# A helical minibinder against a putative pre-16S rRNA nuclease

A glycine, with no side chain to fill the space above it, lies on a short strand at the edge of this binding site. Beside it runs a helical surface of aliphatic residues bordered by lysines and carboxylates. The target is a putative pre-16S rRNA nuclease from an Aerophobetes bacterium. Every structure and binding effect described here is computed rather than measured.

Target sequence: MTILCLDVGDKRIGVAVSDPSESIAQGIEQISRDKHPDKGIGRIKELIHTYKTGKLVVGQPLGLRGEKGTQAQKVEKFVNYLRSQINIPIILIDETLSTAAAEKILREAKLTLSKRKKVKDKLAAAIILEDYLEWQRSEIRNSAGKLDSP

Starting binder: SRIEDSIRSMREAIRFMERVGGREPLRLARAFSEVLRRFLDSIGRGFREFRYRLLLAELLVDAFREELAQ

The predicted pose of the binder on its target:
Amino acid sequence: MTILCLDVGDKRIGVAVSDPSESIAQGIEQISRDKHPDKGIGRIKELIHTYKTGKLVVGQPLGLRGEKGTQAQKVEKFVNYLRSQINIPIILIDETLSTAAAEKILREAKLTLSKRKKVKDKLAAAIILEDYLEWQRSEIRNSAGKLDSP
Amino acid sequence: SRIEDSIRSMREAIRFMERVGGREPLRLARAFSEVLRRFLDSIGRGFREFRYRLLLAELLVDAFREELAQ
């Protein structure tokens, strides 16, 4: 089963997905939310089915000290509603550093406005998922190291 | 060891490349990029920004393919 990752904004949702072995991240889609959250929800359900997703990861834009601002509260409200609509686990993770990294890389790439808009949300979601997968690999490595220690 | 982990990671990435590989050059380039990212991850943490730039490069390739298909 795969992991699907969401970067939830006011107007758009960036989407990334893992391979079935949960090793690599791929930015796949930018969902327009329109004026109805259900259009975003419906598309998320389709992606969960298409990719055989077993876990959803959602970035939460916390402050540098973990505080919840207005955007973080909006994301939490969206996730609470989403939990009522799907039956797979949803994990919230702090996206502050991942989002900052995406913005830095996009500035350095000097892309046209058109290309930047096409990739920005997908890149942010892909970086969030890459960091989550790296965290998972680190936890597995530490557990295996303890078990294999002399 | 880190070396043994790196070898294991490279083998898994090669198997992934074989599963998704075909004659389409962009798909093969994507698969190779994923192999390289996994290898760099396994040998050190100092390559984080390099991995992020690979993610961007993959997205730009996809965007160019979309434009050509129109």

The binder meets the site mainly through helix 3, where Tyr52, Leu55, Leu56, Leu59 and Leu60 face the target's nonpolar residues and charged side chains form salt bridges around them. Each variant is built on and compared with the template, the best design so far. Edited residues always belong to the binder, and the residues they contact belong to the target.

## Arg38→Glu

Arg38, on helix 2, only grazes the target's Ser23. Swap in glutamate and the binder is predicted to bind about as well as the template. Glu38 finds no lasting partner, so the position seems peripheral enough to tolerate a charge reversal. The edit is not kept.

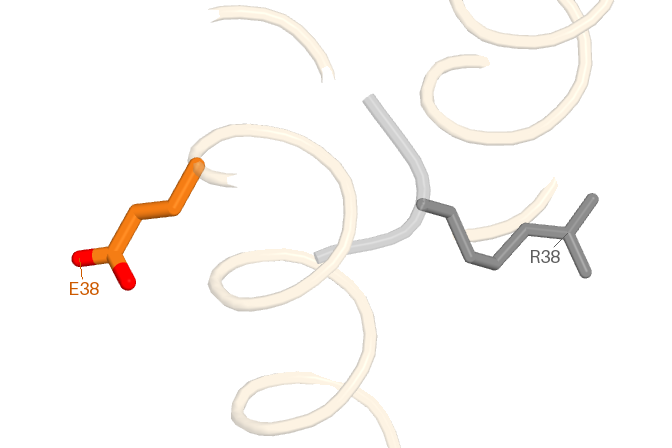
Arg38→Glu, with the old binder overlaid on the new pose and no target residue near enough to draw; close-ups show old side chains in gray, new ones in orange and target residues in blue. These views use one predicted model apiece and draw its polar contacts as dashes; the description keeps to bonds found in a majority of the models.

## Glu34→Tyr and Arg53→Ser

Glu34 has no steady contact, while Arg53 lies against the target's Ile105 and pairs with Glu108. This double mutant should bind less avidly than the template, according to the prediction, and is dropped. No reliable pose emerges. Serine is probably too short to cover Ile105, though the tyrosine may share the blame.

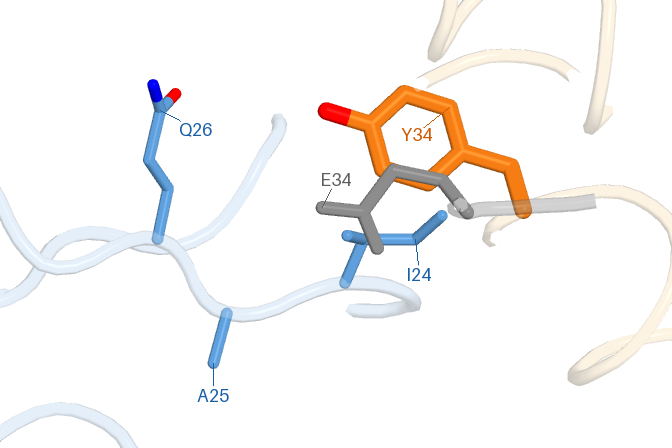
Glu34→Tyr beside target Ile24, Ala25 and Gln26.

## Asp5→Asn and Leu59→Phe

Asp5, on helix 1, has no regular partner. Leu59 nestles among the target's Gly27, Val119, Lys122 and Leu123. After these edits, the binder shows a predicted loss in affinity, and neither is kept. Its placement becomes uncertain, plausibly because a rigid ring fits poorly in the space leucine fills.

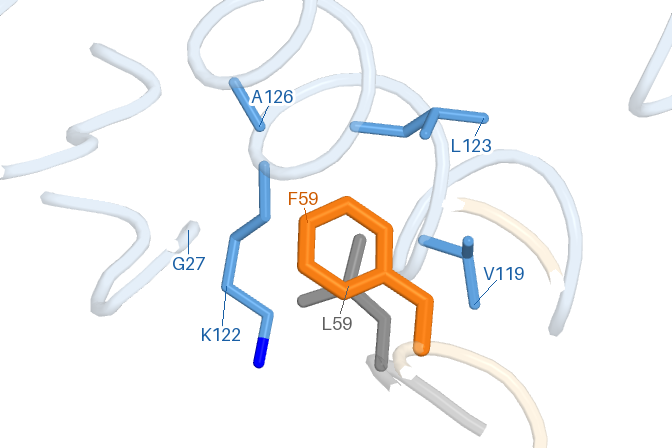
Leu59→Phe among target Gly27, Val119, Lys122, Leu123 and Ala126.

## Arg51→Leu and Arg53→Gly

Arg51 forms a salt bridge with the target's Glu130, and Arg53 contacts Ile105 and Glu108. For this variant, computed affinity declines, so the template stands. The complex cannot be modelled with confidence. Neither replacement can form a salt bridge, and glycine also leaves Ile105 uncovered and tends to loosen a helix; any of these could contribute.

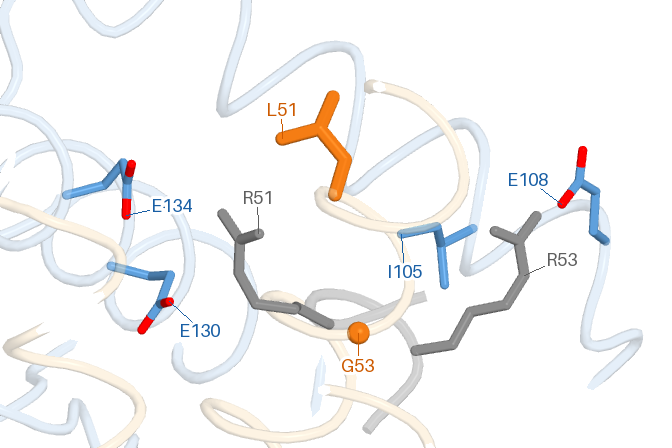
Arg51→Leu and Arg53→Gly, overlaid on the template's pose, with target Ile105, Glu108, Glu130 and Glu134.

## Glu34→Val and Leu56→Asn

Glu34 is free of steady contacts, whereas Leu56 sits between the target's Ile105, Val119 and Leu123. Swap in valine and asparagine and the result is a weaker predicted binder, which is set aside. It has no well-defined pose. The likelier cause is asparagine, whose amide needs hydrogen-bond partners that these aliphatic side chains cannot offer.

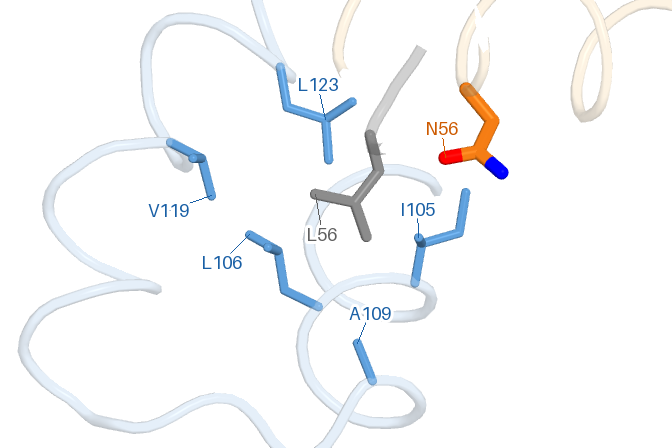
Leu56→Asn, overlaid on the template's pose, with target Ile105, Leu106, Ala109, Val119 and Leu123.

## Leu56→Gln

Here Leu56 alone changes, in the same patch of target Ile105, Val119 and Leu123. The mutant is expected to bind less avidly than the template and is not kept. Its docking is unresolved. With no second edit involved, the result suggests that this patch needs a hydrophobic side chain and that a polar one of similar size does not suffice.

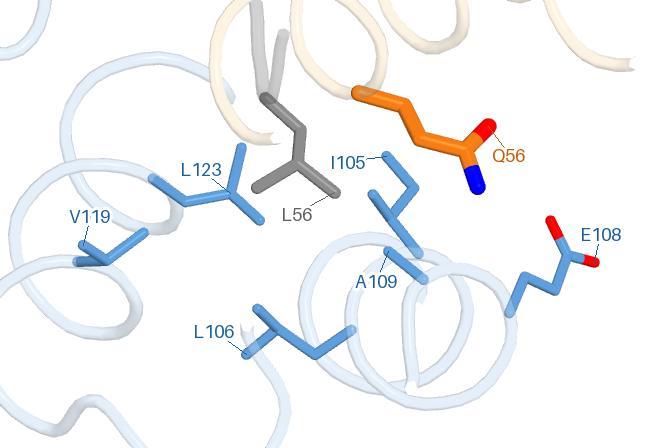
Leu56→Gln with target Ile105, Leu106, Glu108, Ala109, Val119 and Leu123.

## Leu56→Asp and Glu67→Gln

Leu56 occupies the aliphatic patch, and Glu67, near the end of helix 3, pairs with the target's Lys118. After both edits, the binder shows a modelled loss in affinity, and the template is unchanged. No dependable pose is found. Burying a carboxylate is probably costly, and neutralizing position 67 may add to the loss.

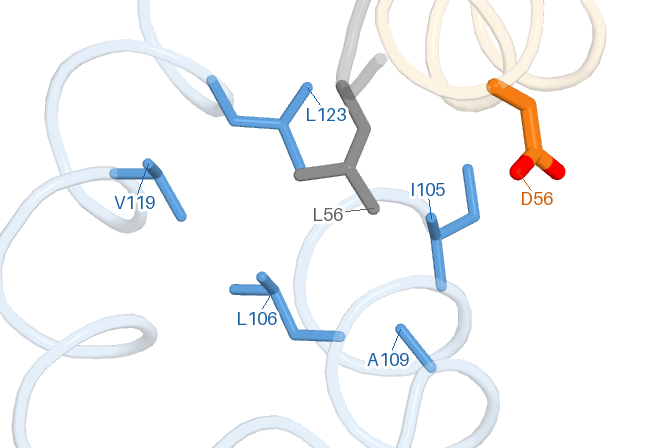
Leu56→Asp, overlaid on the template's pose, with target Ile105, Leu106, Ala109, Val119 and Leu123.

## Phe16→Thr and Leu56→Arg

Phe16, on helix 1, rests against the target's Ile24, and Leu56 against Ile105, Val119 and Leu123. For this pair, predicted affinity declines, and both edits are discarded. The binding geometry is uncertain. Arginine, like the other polar replacements, seems ill suited to the patch, although the loss of the Phe16 ring may also matter.

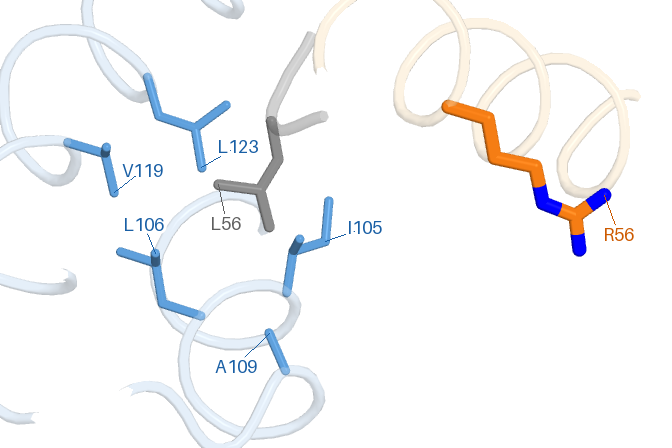
Leu56→Arg, overlaid on the template's pose, with target Ile105, Leu106, Ala109, Val119 and Leu123.

## Leu59→Trp

Leu59 lies over the target's Gly27, walled in by Val119, Lys122 and Leu123. Swap in tryptophan alone and the binder ends up weaker in the prediction, so leucine stays. The variant has no trustworthy pose. As with phenylalanine, the likely trouble is bulk: the hollow above the glycine appears too small for an aromatic ring.

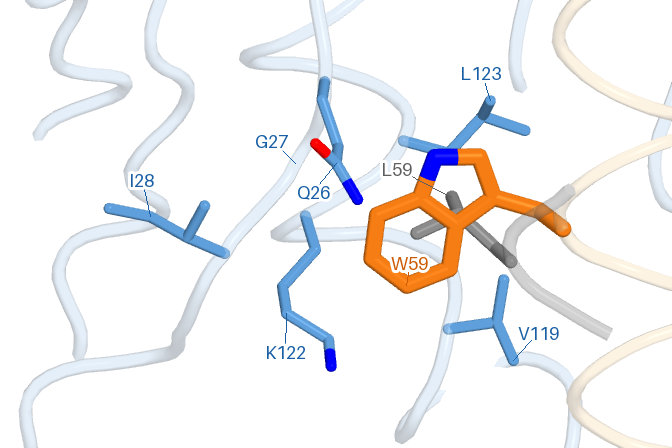
Leu59→Trp with target Gln26, Gly27, Ile28, Val119, Lys122 and Leu123.

## Glu49→Trp and Ala63→Val

Glu49 pairs with the target's Lys104, and Ala63, farther along helix 3, has no steady contact. This mutant is predicted to bind more avidly than the template and takes its place.

Trp49 spreads across the target's Ala101, Lys104 and Ile105, while Val63 reaches Lys118. The binder's Arg37 also gains a hydrogen bond to the backbone of target Ala25. Added nonpolar contact at the ends of the interface may explain the gain, but neither edit can be credited alone.

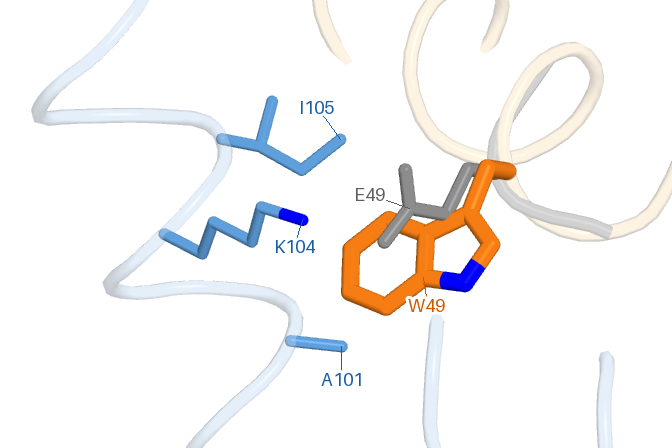
Glu49→Trp with target Ala101, Lys104 and Ile105.

## Arg38→Trp and Leu59→Asn

In the new template, Arg38 pairs with the target's Asp19 and touches Ile24, while Leu59 still fills the hollow at Gly27. After these edits, the binder shows a large predicted loss in affinity, and both are rejected. The model cannot place it reliably. Asparagine is close to leucine in size but polar, so the hollow may need hydrophobicity as well as fit. Losing the Arg38 contacts could contribute too.

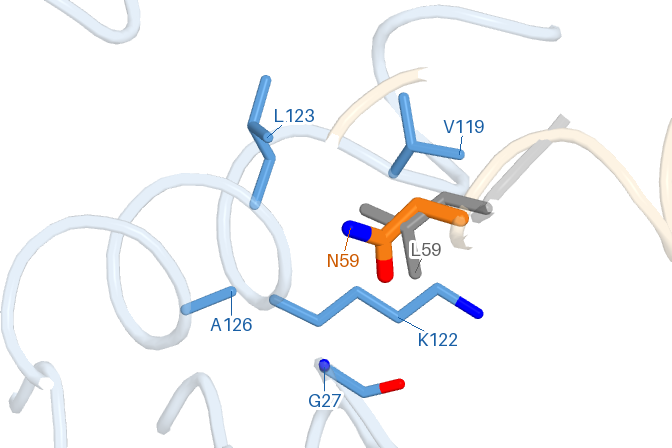
Leu59→Asn with target Gly27, Val119, Lys122, Leu123 and Ala126.

## Met17→Leu and Trp49→Glu

Met17, on helix 1, has no steady contact, and Trp49 covers the target's Ala101, Lys104 and Ile105. For this variant, computed affinity improves. It becomes the template, carrying Leu17, Val63 and the original Glu49.

Neither Leu17 nor Glu49 holds a steady contact in this model. The binder's Arg2 now hydrogen-bonds to the backbone of target Ser23 and pairs with Glu130, albeit near the like-charged Arg137. Binder Arg37 loses its links to Ala25 and Glu130, and Arg38 leaves Ile24. These changes do not clearly explain the gain, but Trp49 appears dispensable.

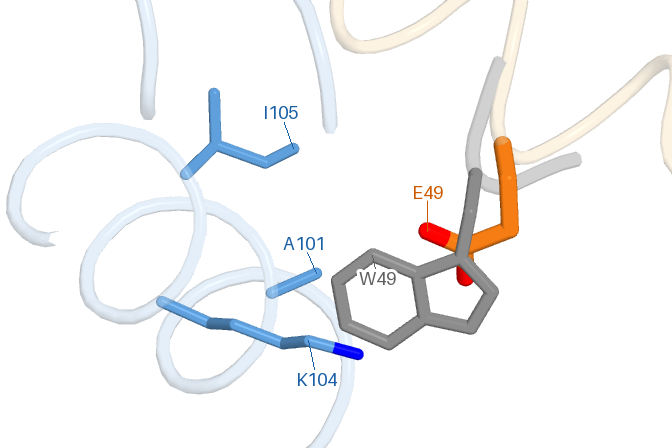
Trp49→Glu with target Ala101, Lys104 and Ile105.

## Glu24→Ser and Leu60→Met

Glu24, on helix 2, forms a salt bridge with the target's Lys115, and Leu60 touches Leu111 in a target loop. Swap in serine and methionine and the predicted binder is much weaker, so neither is carried forward.

Ser24 has no steady partner, while Met60 reaches both Leu111 and Lys115. The pose shifts: binder Arg2 loses its contacts, Glu34 meets target Ile24, Arg37 pairs with Glu130, and Asp41 approaches the like-charged Glu134. The lost salt bridge and the longer methionine could each unsettle the fit.

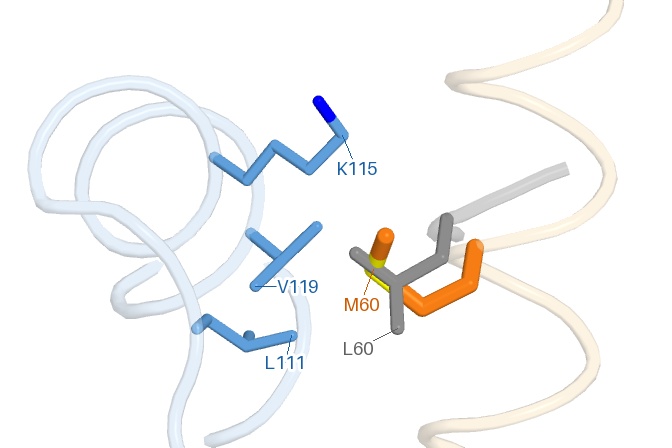
Leu60→Met with target Leu111, Lys115 and Val119.

## Arg53→Trp

Arg53 touches the target's Ile105 and pairs with Glu108, but also sits near the positive Lys104. The tryptophan mutant is expected to bind more avidly and becomes the template.

Trp53 lies across target Ile105, Glu108 and Ala109. On helix 2, binder Glu24 gains a hydrogen bond to Thr112 and contact with Lys115, and Arg27 meets Lys110. Broader coverage of the target helix and relief of repulsion probably outweigh the lost salt bridge. This fits the earlier losses with serine and glycine, which offer little covering surface.

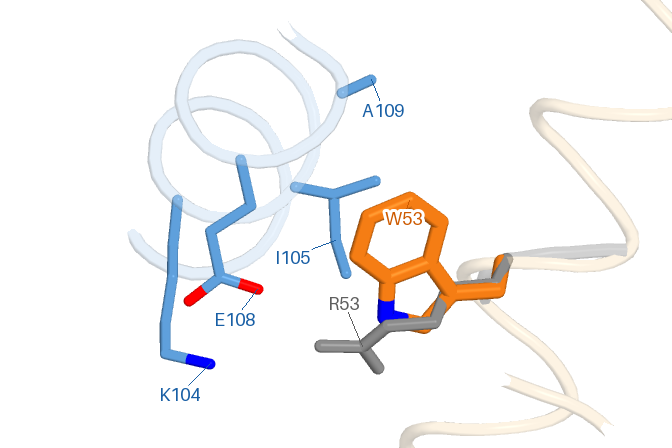
Arg53→Trp with target Lys104, Ile105, Glu108 and Ala109.

## Leu55→Phe and Glu67→Val

Leu55 contacts the target's Ala126, Ile127 and Glu130, and Glu67 now pairs with both Lys115 and Lys118. After these edits, the binder shows a large computed loss in affinity, and the template stays. No convincing pose remains. Phenylalanine may crowd the target helix, and valine cannot pair with lysine; their effects are not separable.

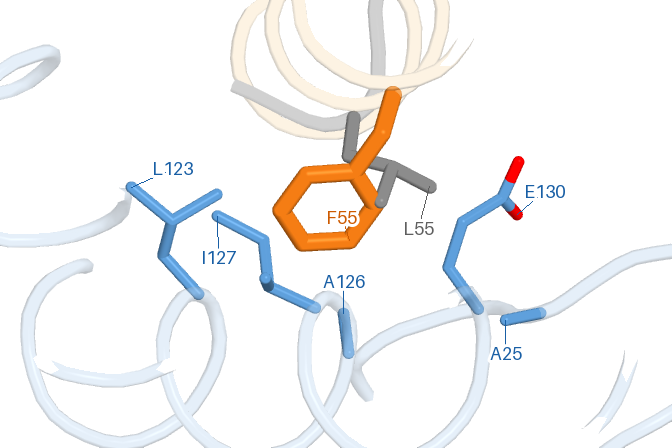
Leu55→Phe, overlaid on the template's pose, with target Ala25, Leu123, Ala126, Ile127 and Glu130.

## Ser9→Ala

Ser9, on helix 1, makes no steady contact. For the alanine variant, predicted affinity holds about steady, and the edit is not adopted. Ala9 is likewise without a partner, and the binder's Arg2 stops resting against target Arg137, apparently at little cost.

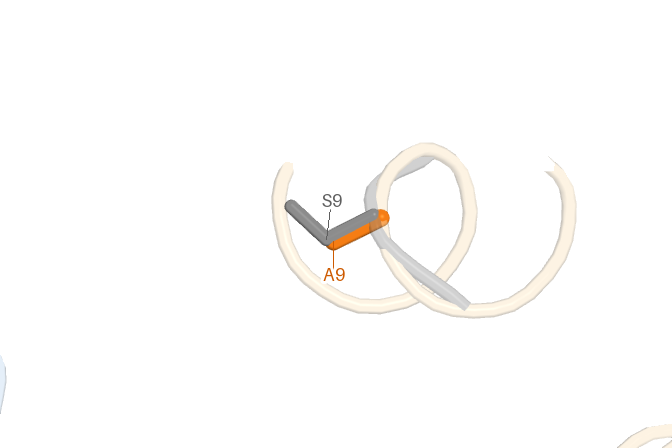
Ser9→Ala, with no target residue near enough to draw.

## Glu4→Ala and Trp53→Arg

Glu4 has no regular partner, while Trp53 covers the target's Ile105, Glu108 and Ala109. Swap in alanine and arginine and the binder ends up far weaker in the prediction, so both are dropped.

Ala4 makes no steady contact. Arg53 touches Ile105 and regains its salt bridge with Glu108, along with its proximity to Lys104. The binder also loses the links from Glu24 to Thr112, Arg27 to Lys110 and Glu49 to Lys104. Because tryptophan helped on its own, its removal is the likelier cause.

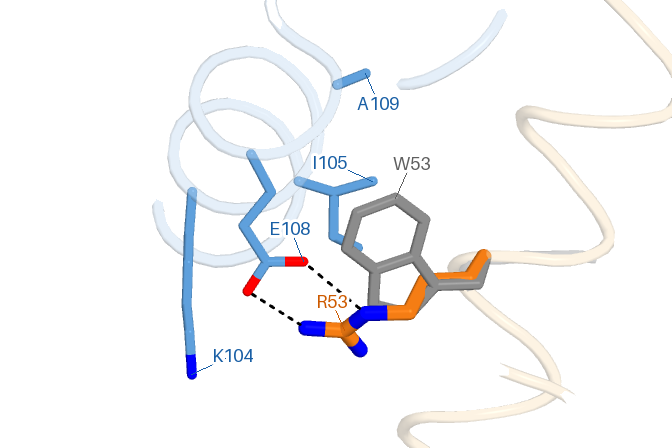
Trp53→Arg with target Lys104, Ile105, Glu108 and Ala109.

## Leu28→Gln and Arg51→Lys

Leu28, on helix 2, touches the target's Leu111, and Arg51 lies along Glu130 and pairs with it. This mutant should bind less avidly in the model and is not kept.

Gln28 trades Leu111 for a hydrogen bond to Lys115. Lys51 pairs with Glu130 and Glu134 but approaches the positive Arg137. Binder Arg2 moves from target Glu130 and Arg137 to Ile24 and Ala25, and Arg27 touches Thr112. The new contacts may not repay the lost hydrophobic cover on Leu111, though either edit could be responsible.

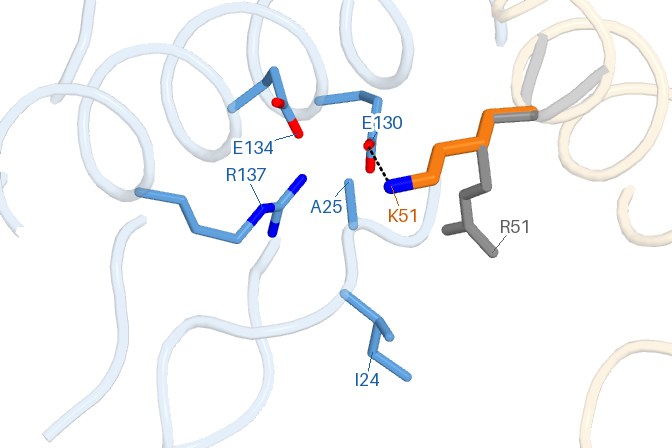
Arg51→Lys with target Ile24, Ala25, Glu130, Glu134 and Arg137.

## What this target wants from a binder

The best design overall carries Met17→Leu, Arg53→Trp and Ala63→Val. Its predicted binding is far better than that of the starting design, and its interface is modelled with confidence.

Final binder: SRIEDSIRSMREAIRFLERVGGREPLRLARAFSEVLRRFLDSIGRGFREFRYWLLLAELLVDVFREELAQ

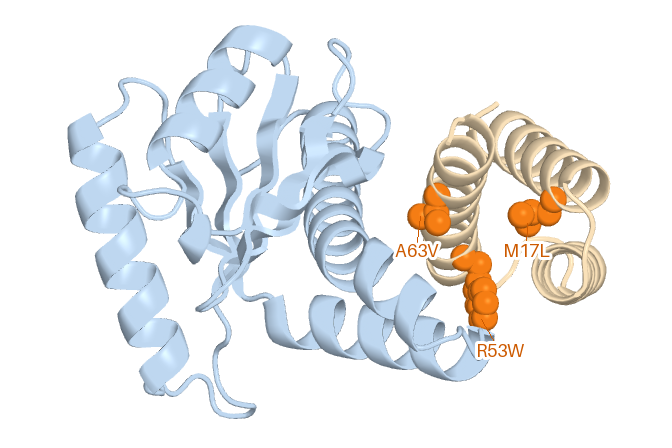
The final complex, with the target in pale blue, the binder in pale orange and side chains that differ from the start as orange spheres.

The predictions favor an aliphatic core on binder helix 3: Leu56 against the target's Ile105, Val119 and Leu123, and Leu59 in the hollow at Gly27. Binder Leu55 and Tyr52 extend this surface over target Ile127, with the tyrosine also hydrogen-bonding to Asp131, although Tyr52 itself is never varied. Binder Leu28 and Leu60 cover target Leu111, and Val63 meets Lys115 and Lys118. The clearest place for added bulk is position 53, where tryptophan lies across Ile105, Glu108 and Ala109.

Around this core, the favored design matches charges. Binder Arg2 and Arg51 pair with target Glu130, and Arg48 with Asp131, while Glu24, Glu49 and Glu67 meet the target's lysines. The evidence for these pairs is less direct, since none is edited alone.

The predictions argue against polar or charged side chains at position 56, aromatic or polar ones at 59, and small ones or a return to arginine at 53. More tentatively, they discourage a ring at 55 and removal of the carboxylates at 24 and 67.